The starting design was a helical minibinder of 73 residues, modelled against a GNAT family acetyltransferase from Pseudomonadota. All structures and binding effects described here were computed rather than measured, and may be mistaken.

Target sequence: MKFSPGSAVEFRTFLPSDHERLVQLWHECDLTRPWNDPADDIRQCIENPSSELLVAIAGDILCGSVMMGCDGHRGWVYYLAVDPKTRHQGIGRTLMDYAETWMRARKVPKIQAMIRHDNLAVRGFYGRLNYRDGDVQLVQKWLTDETS

Starting design: MSIADVYLDIIGEVEDRNLRVPMMLIYIKLLDSNLDKDDIENWEEIFEEFSEEYPEFKEDFDEALERLREARQ

Computed backbone of the complex, before any changes:
């Protein structure tokens, strides 16, 4: 099967009509949390020229996504999702190849993702793509709970 | 500067996300195929294929290809 023309899988930028199915895909892939608003994340990504949201469509069904961006120092990947029903077709690899090429075109020398400790499948996926664990600890502070 | 490096610079200049996606997929197709990225004929073949699928971007693809031909010498 050809990867591009005549392929069963189309890759394109996010469209507003994708919104409901994309959020549902993220939920099915355990990428949503009650304290994060996916609609805000999508809007911020679309409005930022240093970020991009790519979707994968198989037979008119949205089956994959990757959100990529750079912060002026590093490249970051968020919301990498592949519908389990379409796995093993190389969709995840193509999405990451796209993200890596996107970073190379912007002269970003390192691409990074945050992976939940208990997600062995995702860790295995990135390991097969030659990603290495960072020797760092992530620390966080919410700034929005001080708005009152 | 290799043909592939020139192409990455061209992609970096693109602001229209609808154009950038197929241009990125061209690069990825070369990457996946193990084709020689310094052989301009491999680029010409893949650009022809993408021009058929994305006829609205044919002029953009032709411009990019011409820049690659200049780099190949």

The binder's second helix lay across the target's F3, F11, Y98, T101 and W102, with the acidic target residues E52 and D97 near opposite ends. Its first helix met the target's R104, A105 and K107. Each variant was made from, and compared with, the best design so far, called the working design.

## Variant 1: V21F

Binder V21, on helix 2, rested against target R12, L54 and Y98. With V21F, the predicted association deteriorated sharply. The variant could not be placed reliably on the target, which suggested too little room for a phenyl ring.

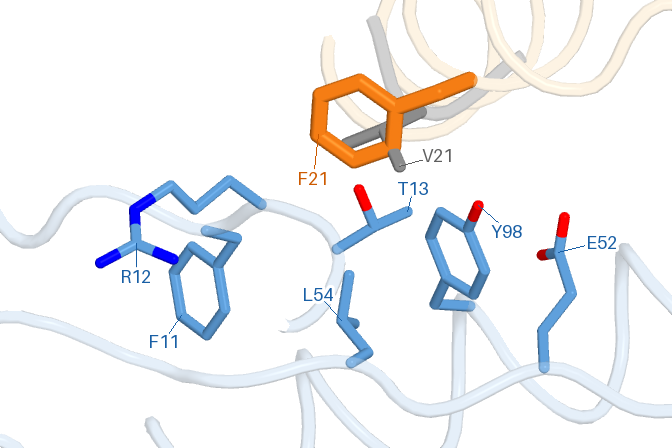
V21F near target R12, L54 and Y98, with the old side chain in gray, the new one in orange and target residues in blue. Dashes in these pictures mark polar contacts in a single prediction; a bond that most other predictions lack is treated as absent in the text.

## Variant 2: I11F

On the binder's first helix, I11 touched target A105. After I11F, computed affinity was greatly diminished, and no dependable binding arrangement emerged. An alanine lets a neighbouring helix approach closely, and the larger ring may have prevented that approach.

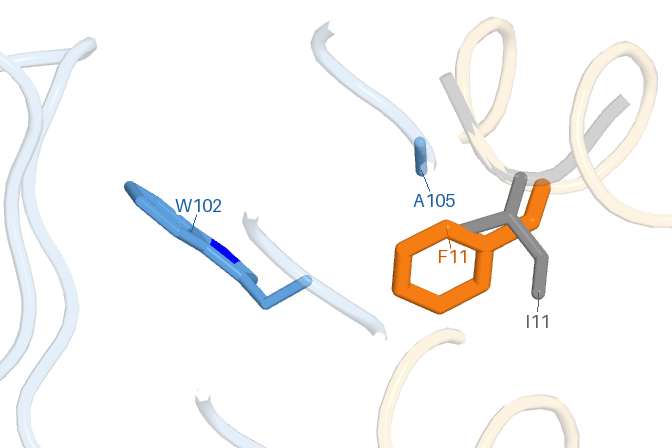
I11F beside target W102 and A105.

## Variant 3: D9T/K29F

Binder D9 formed a salt bridge with target K107, while binder K29 lay against target F3. D9T/K29F was predicted to be detrimental to binding. F29 still met F3, but T9 only grazed K107. Losing the charge pair was a plausible cause, although neither mutation was tried alone.

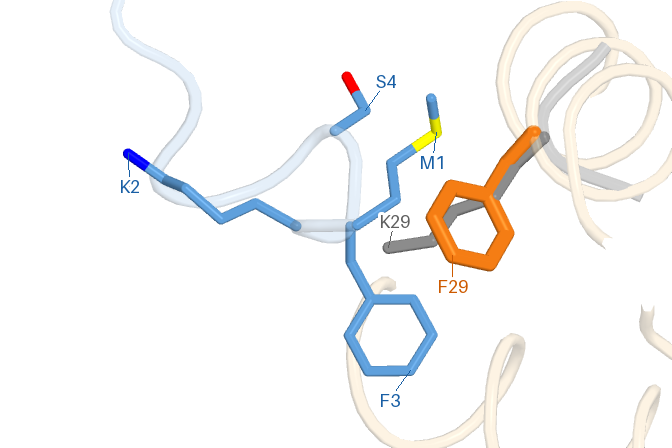
K29F near target F3 and its neighbours.

## Variant 4: M24L/I28F

In binder helix 2, M24 contacted target Y98, T101 and W102, and I28 contacted target F3, D97 and Y98. Compared with the working design, M24L/I28F showed a large loss of predicted affinity. Its position on the target was uncertain. Either new shape could have fitted this aromatic surface poorly.

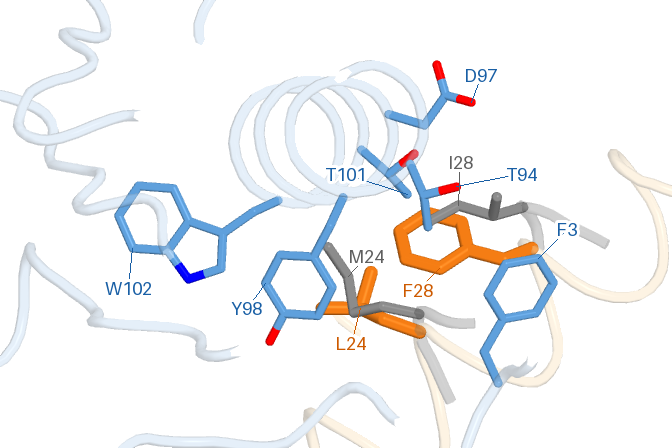
M24L/I28F among target F3, D97, Y98, T101 and W102.

## Variant 5: L8E

L8, on binder helix 1, leaned on target R104 and A105. With L8E, the modelled association weakened. E8 formed a salt bridge with R104, but the original packing disappeared, as did contact between binder L25 and target F3. The ion pair apparently did not repay the lost nonpolar contact.

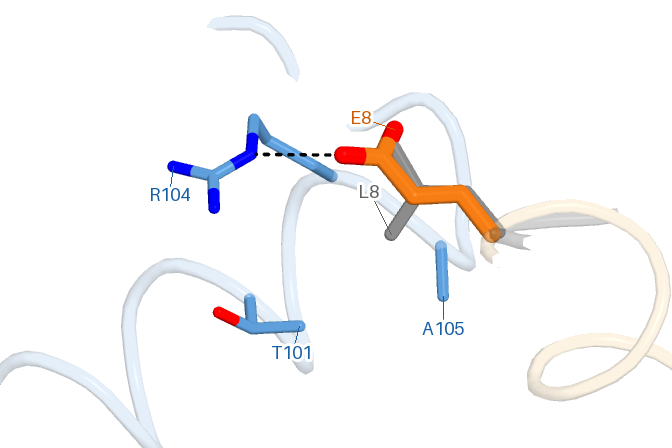
L8E facing target T101, R104 and A105.

## Variant 6: Y27R/E53T

Binder Y27 covered target T101, whereas E53, on binder helix 3, had no lasting target contact. Y27R/E53T left predicted affinity much diminished, with no trustworthy model of the complex. Exchanging an interface ring for a charged chain seemed the likelier cause, but the two effects could not be separated.

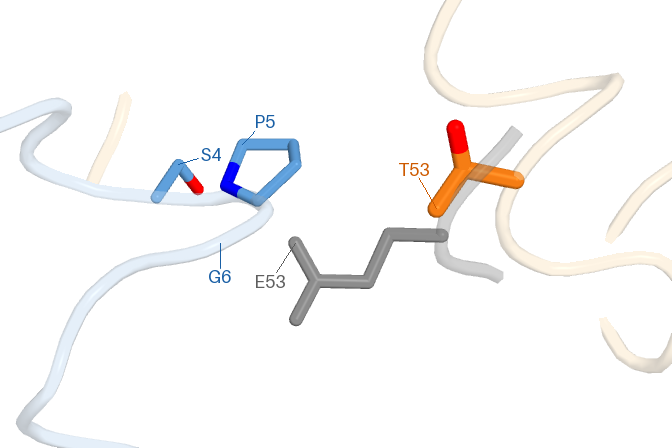
E53T near target S4, P5 and G6, with the variant superimposed on the working design's pose.

## Variant 7: R20H

R20, on binder helix 2, paired with target E52 while sitting near the like charge of target R106. R20H was detrimental to computed binding. H20 merely brushed target E52, Y98, W102 and R106, although binder L25 and L31 gained contacts with target Y98 and D97, respectively. Shorter and mostly uncharged, histidine probably could not replace the salt bridge.

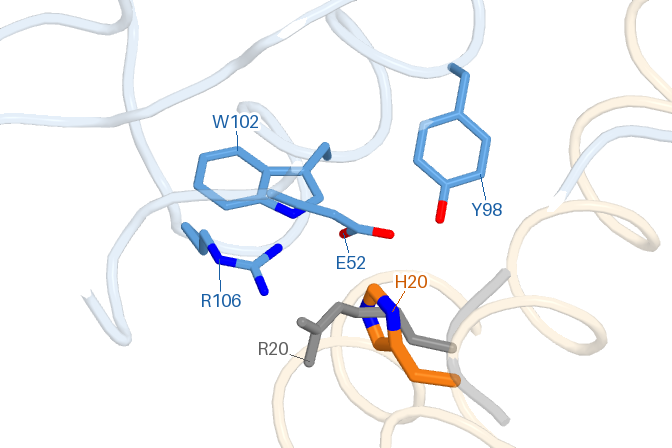
R20H among target E52, Y98, W102 and R106.

## Variant 8: D32P

Binder D32, late in helix 2, lay close to another negative charge, target D97. The binder carrying D32P showed a steep fall in expected affinity and found no well-defined placement. Proline removed the like charge, but it lacks a backbone amide hydrogen and may have distorted the helix.

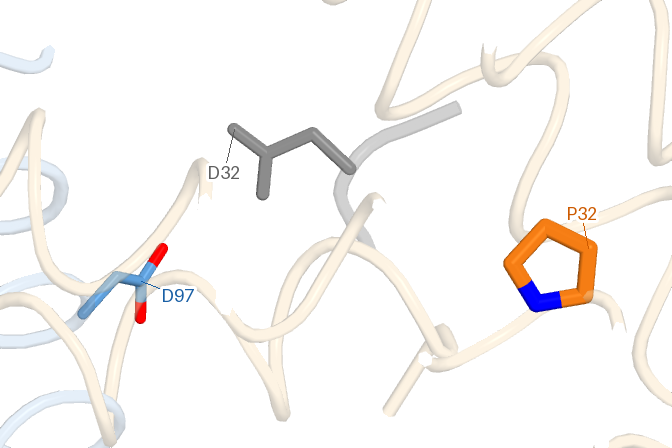
D32P near target D97, with the variant superimposed on the working design's pose.

## Variant 9: Y27L

Binder Y27, which lay over target T101, was this time changed alone. With Y27L, the predicted association deteriorated severely, and the binding geometry became unreliable. Hydrophobicity alone seemed insufficient here, perhaps because leucine lacks the reach and flat face of tyrosine.

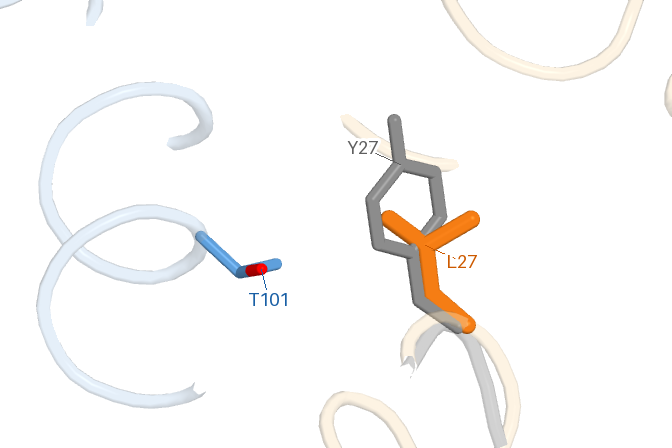
Y27L beside target T101.

## Variant 10: Y54F

Y54 occupied a binder loop and made no persistent contact with the target. Following Y54F, computed affinity dropped. F54 made no persistent contact either, so the interface did not explain the cost of removing the hydroxyl.

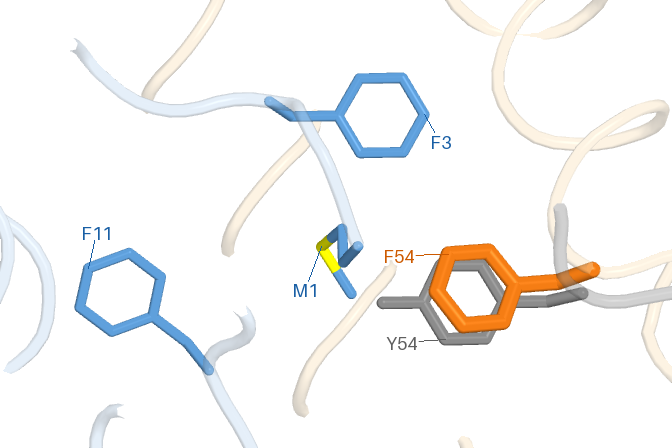
Y54F with target M1, F3 and F11.

## Variant 11: I3L/L25Q

Binder I3, on helix 1, had no regular target partner, while binder L25, on helix 2, touched target F3 and F11. I3L/L25Q was predicted to be highly beneficial to binding and became the working design. L3 remained unengaged, Q25 lay against target F3 and Y98, and binder V21 lost contact with target L54. Glutamine may have suited a partly exposed site, packing with its methylenes while keeping its amide hydrated, but neither mutation could be credited separately.

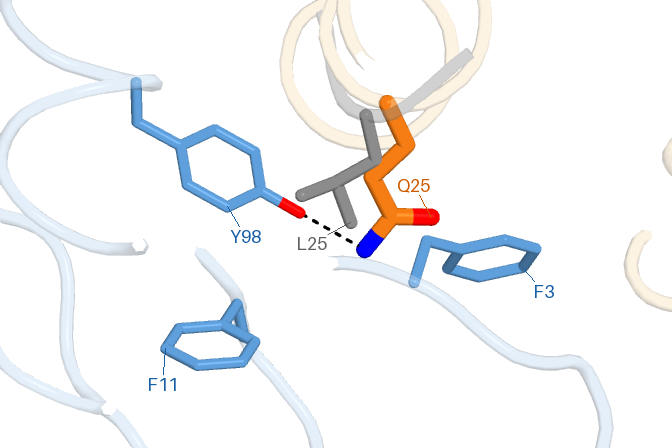
L25Q among target F3, F11 and Y98.

## Variant 12: M24L

Binder M24 sat among target Y98, T101 and W102. Relative to the new working design, M24L showed a large loss of modelled affinity. L24 touched the same three residues, so contacts alone gave no explanation. Methionine's flexible, unbranched chain and polarizable sulfur may have fitted the rings more closely.

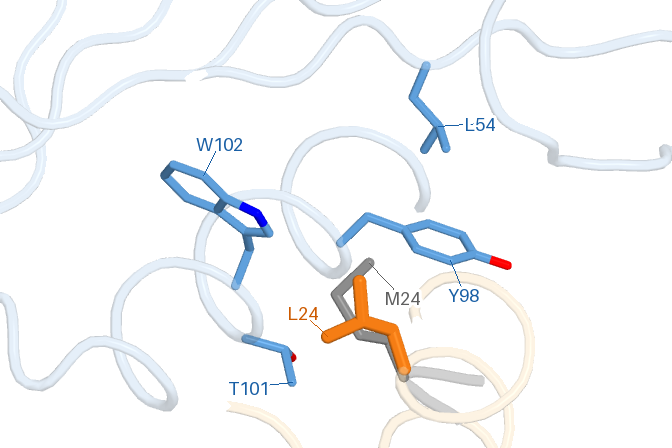
M24L against target Y98, T101 and W102.

## Variant 13: L8M

Binder L8 still rested on target R104 and A105. With L8M, the computed association worsened, even though M8 kept both partners and added target T101. As with glutamate earlier, a more flexible chain may have packed less favorably than compact leucine.

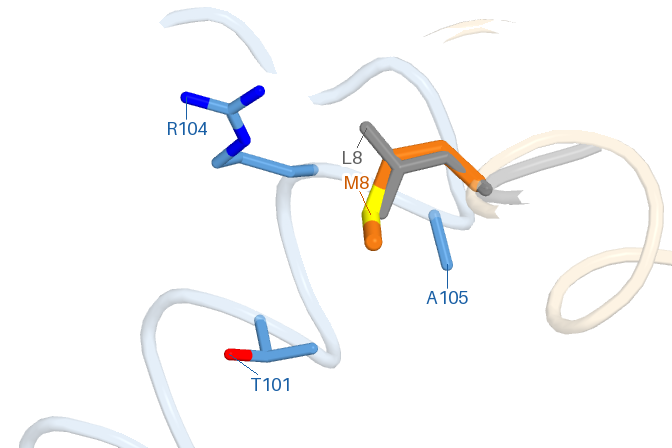
L8M beside target T101, R104 and A105.

## Variant 14: E53R

E53, on binder helix 3, lacked a stable target contact. After the charge reversal E53R, predicted affinity was essentially retained, and the mutation was not kept. R53 found no steady partner either, suggesting that charge mattered little here.

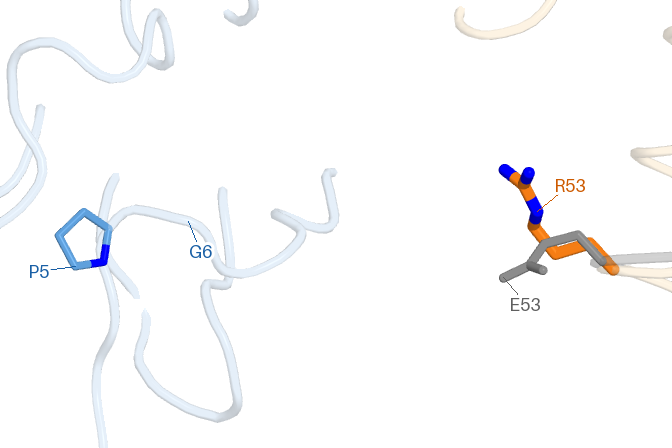
E53R near target P5 and G6.

## Variant 15: P22R

P22 lay within binder helix 2 without consistently touching the target. P22R was beneficial to predicted binding and joined the working design. R22 hydrogen-bonded to the backbone of target F11, a strand residue, and the binder's K29, I46 and E49 gained contacts with target F3. Arginine's reach probably helped, and removing a proline may also have steadied the helix.

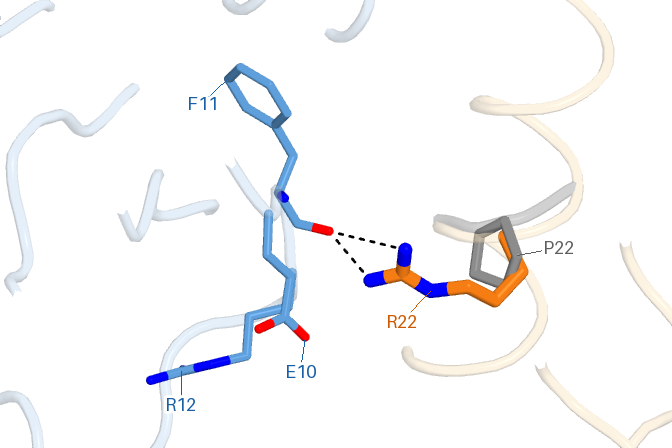
P22R alongside target E10, F11 and R12.

## Variant 16: R17W/Q25V

Binder R17 hydrogen-bonded to the backbone of target I46, N48 and S51 and leaned on target E52, while binder Q25 touched target Y98. The binder carrying R17W/Q25V showed a heavy loss of computed affinity and could not be positioned with confidence. Tryptophan cannot reproduce arginine's array of hydrogen-bond donors, a likely cause, though Q25V may have contributed.

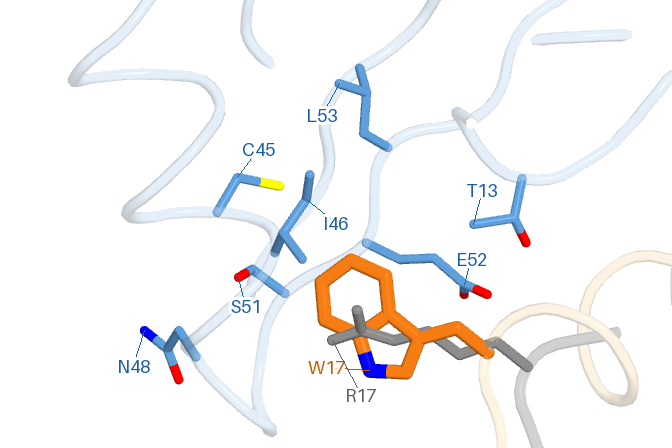
R17W near target I46, N48, S51 and E52.

## Variant 17: E53G

In the current working design, binder E53 touched target P5. With E53G, the predicted association roughly held, and the working design stayed unchanged. Glycine gave up the contact, which had presumably contributed little.

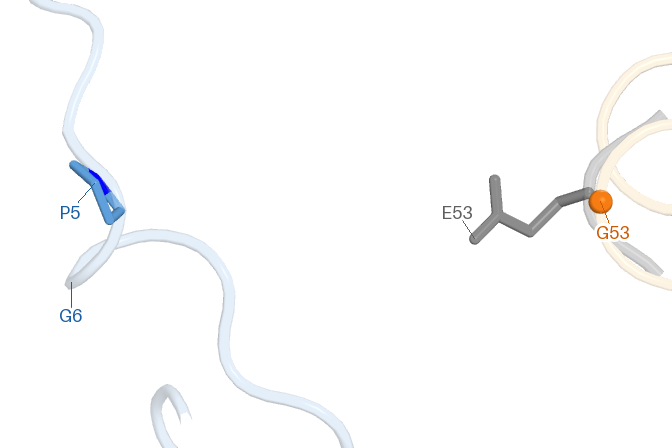
E53G near target P5 and G6.

## Variant 18: D32R

Binder D32 still faced the like charge of target D97. D32R improved expected affinity and was carried forward. R32 formed a salt bridge with D97 and both packed against and hydrogen-bonded to target T94, while the binder's K29, I46 and E49 lost their contacts with target F3. Turning repulsion into attraction apparently outweighed those losses, and arginine, unlike proline, suits a helix.

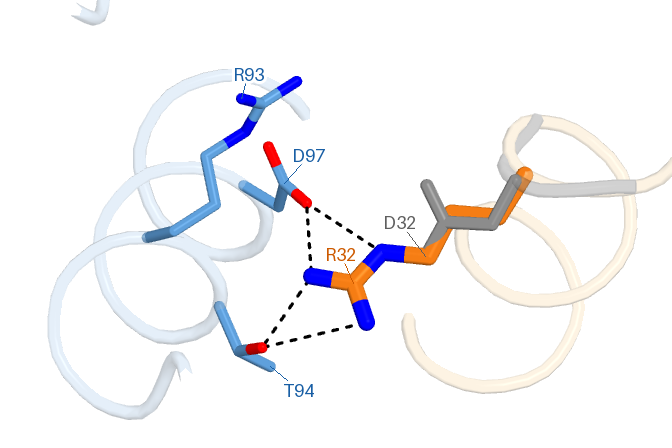
D32R facing target R93, T94 and D97.

## Variant 19: I11Y

Binder I11 remained against target A105. I11Y was predicted to be strongly detrimental to binding. Y11 still met A105, but the binder shifted, and its R17 lost the backbone hydrogen bonds to target I46 and N48 while gaining contact with target T13. As with phenylalanine, the ring was probably too bulky.

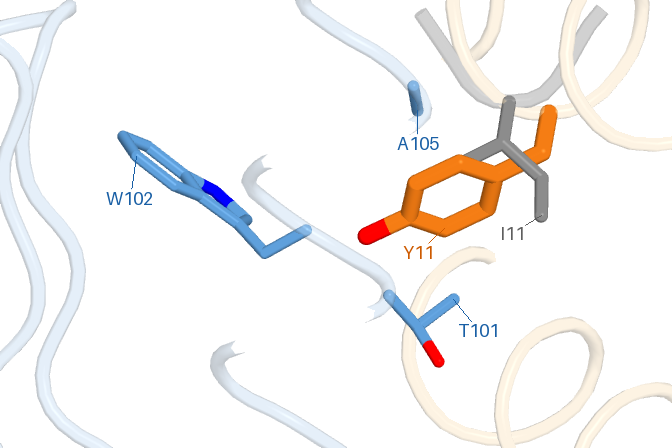
I11Y near target T101, W102 and A105.

## The final design and the target's preferences

The best design was variant 18, which carried I3L/P22R/L25Q/D32R and was predicted to bind far better than the starting design.

Final design: MSLADVYLDIIGEVEDRNLRVRMMQIYIKLLRSNLDKDDIENWEEIFEEFSEEYPEFKEDFDEALERLREARQ

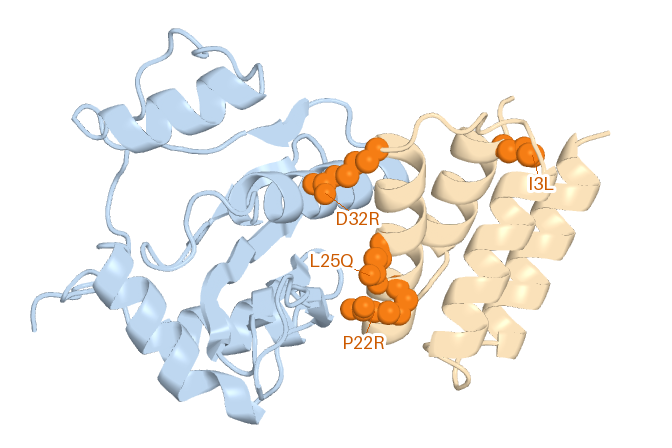
The final complex, with the target in pale blue, the binder in pale orange and side chains that differ from the start as orange spheres.

The predictions favored a closely fitted, largely nonpolar centre on the binder: methionine at 24 against target Y98, T101 and W102, tyrosine at 27 over target T101, and compact aliphatic residues at 8 and 11 near target A105. Binder I28 and Q25 lay on target Y98, and binder D9 paired with target K107, though these three positions were changed only in double mutants.

Around that centre, the models favored binder arginines: at 17 and 22 to donate hydrogen bonds to the target's backbone, and at 20 and 32 to pair with target E52 and D97. Binder position 53 tolerated both charge reversal and loss of its side chain.

The predictions disfavored aromatic rings at binder positions 11 and 21, leucine at 24 or 27, proline at 32, histidine at 20 and phenylalanine at 54. An added contact did not guarantee better predicted binding, and even conservative substitutions could be costly where the fit was already close.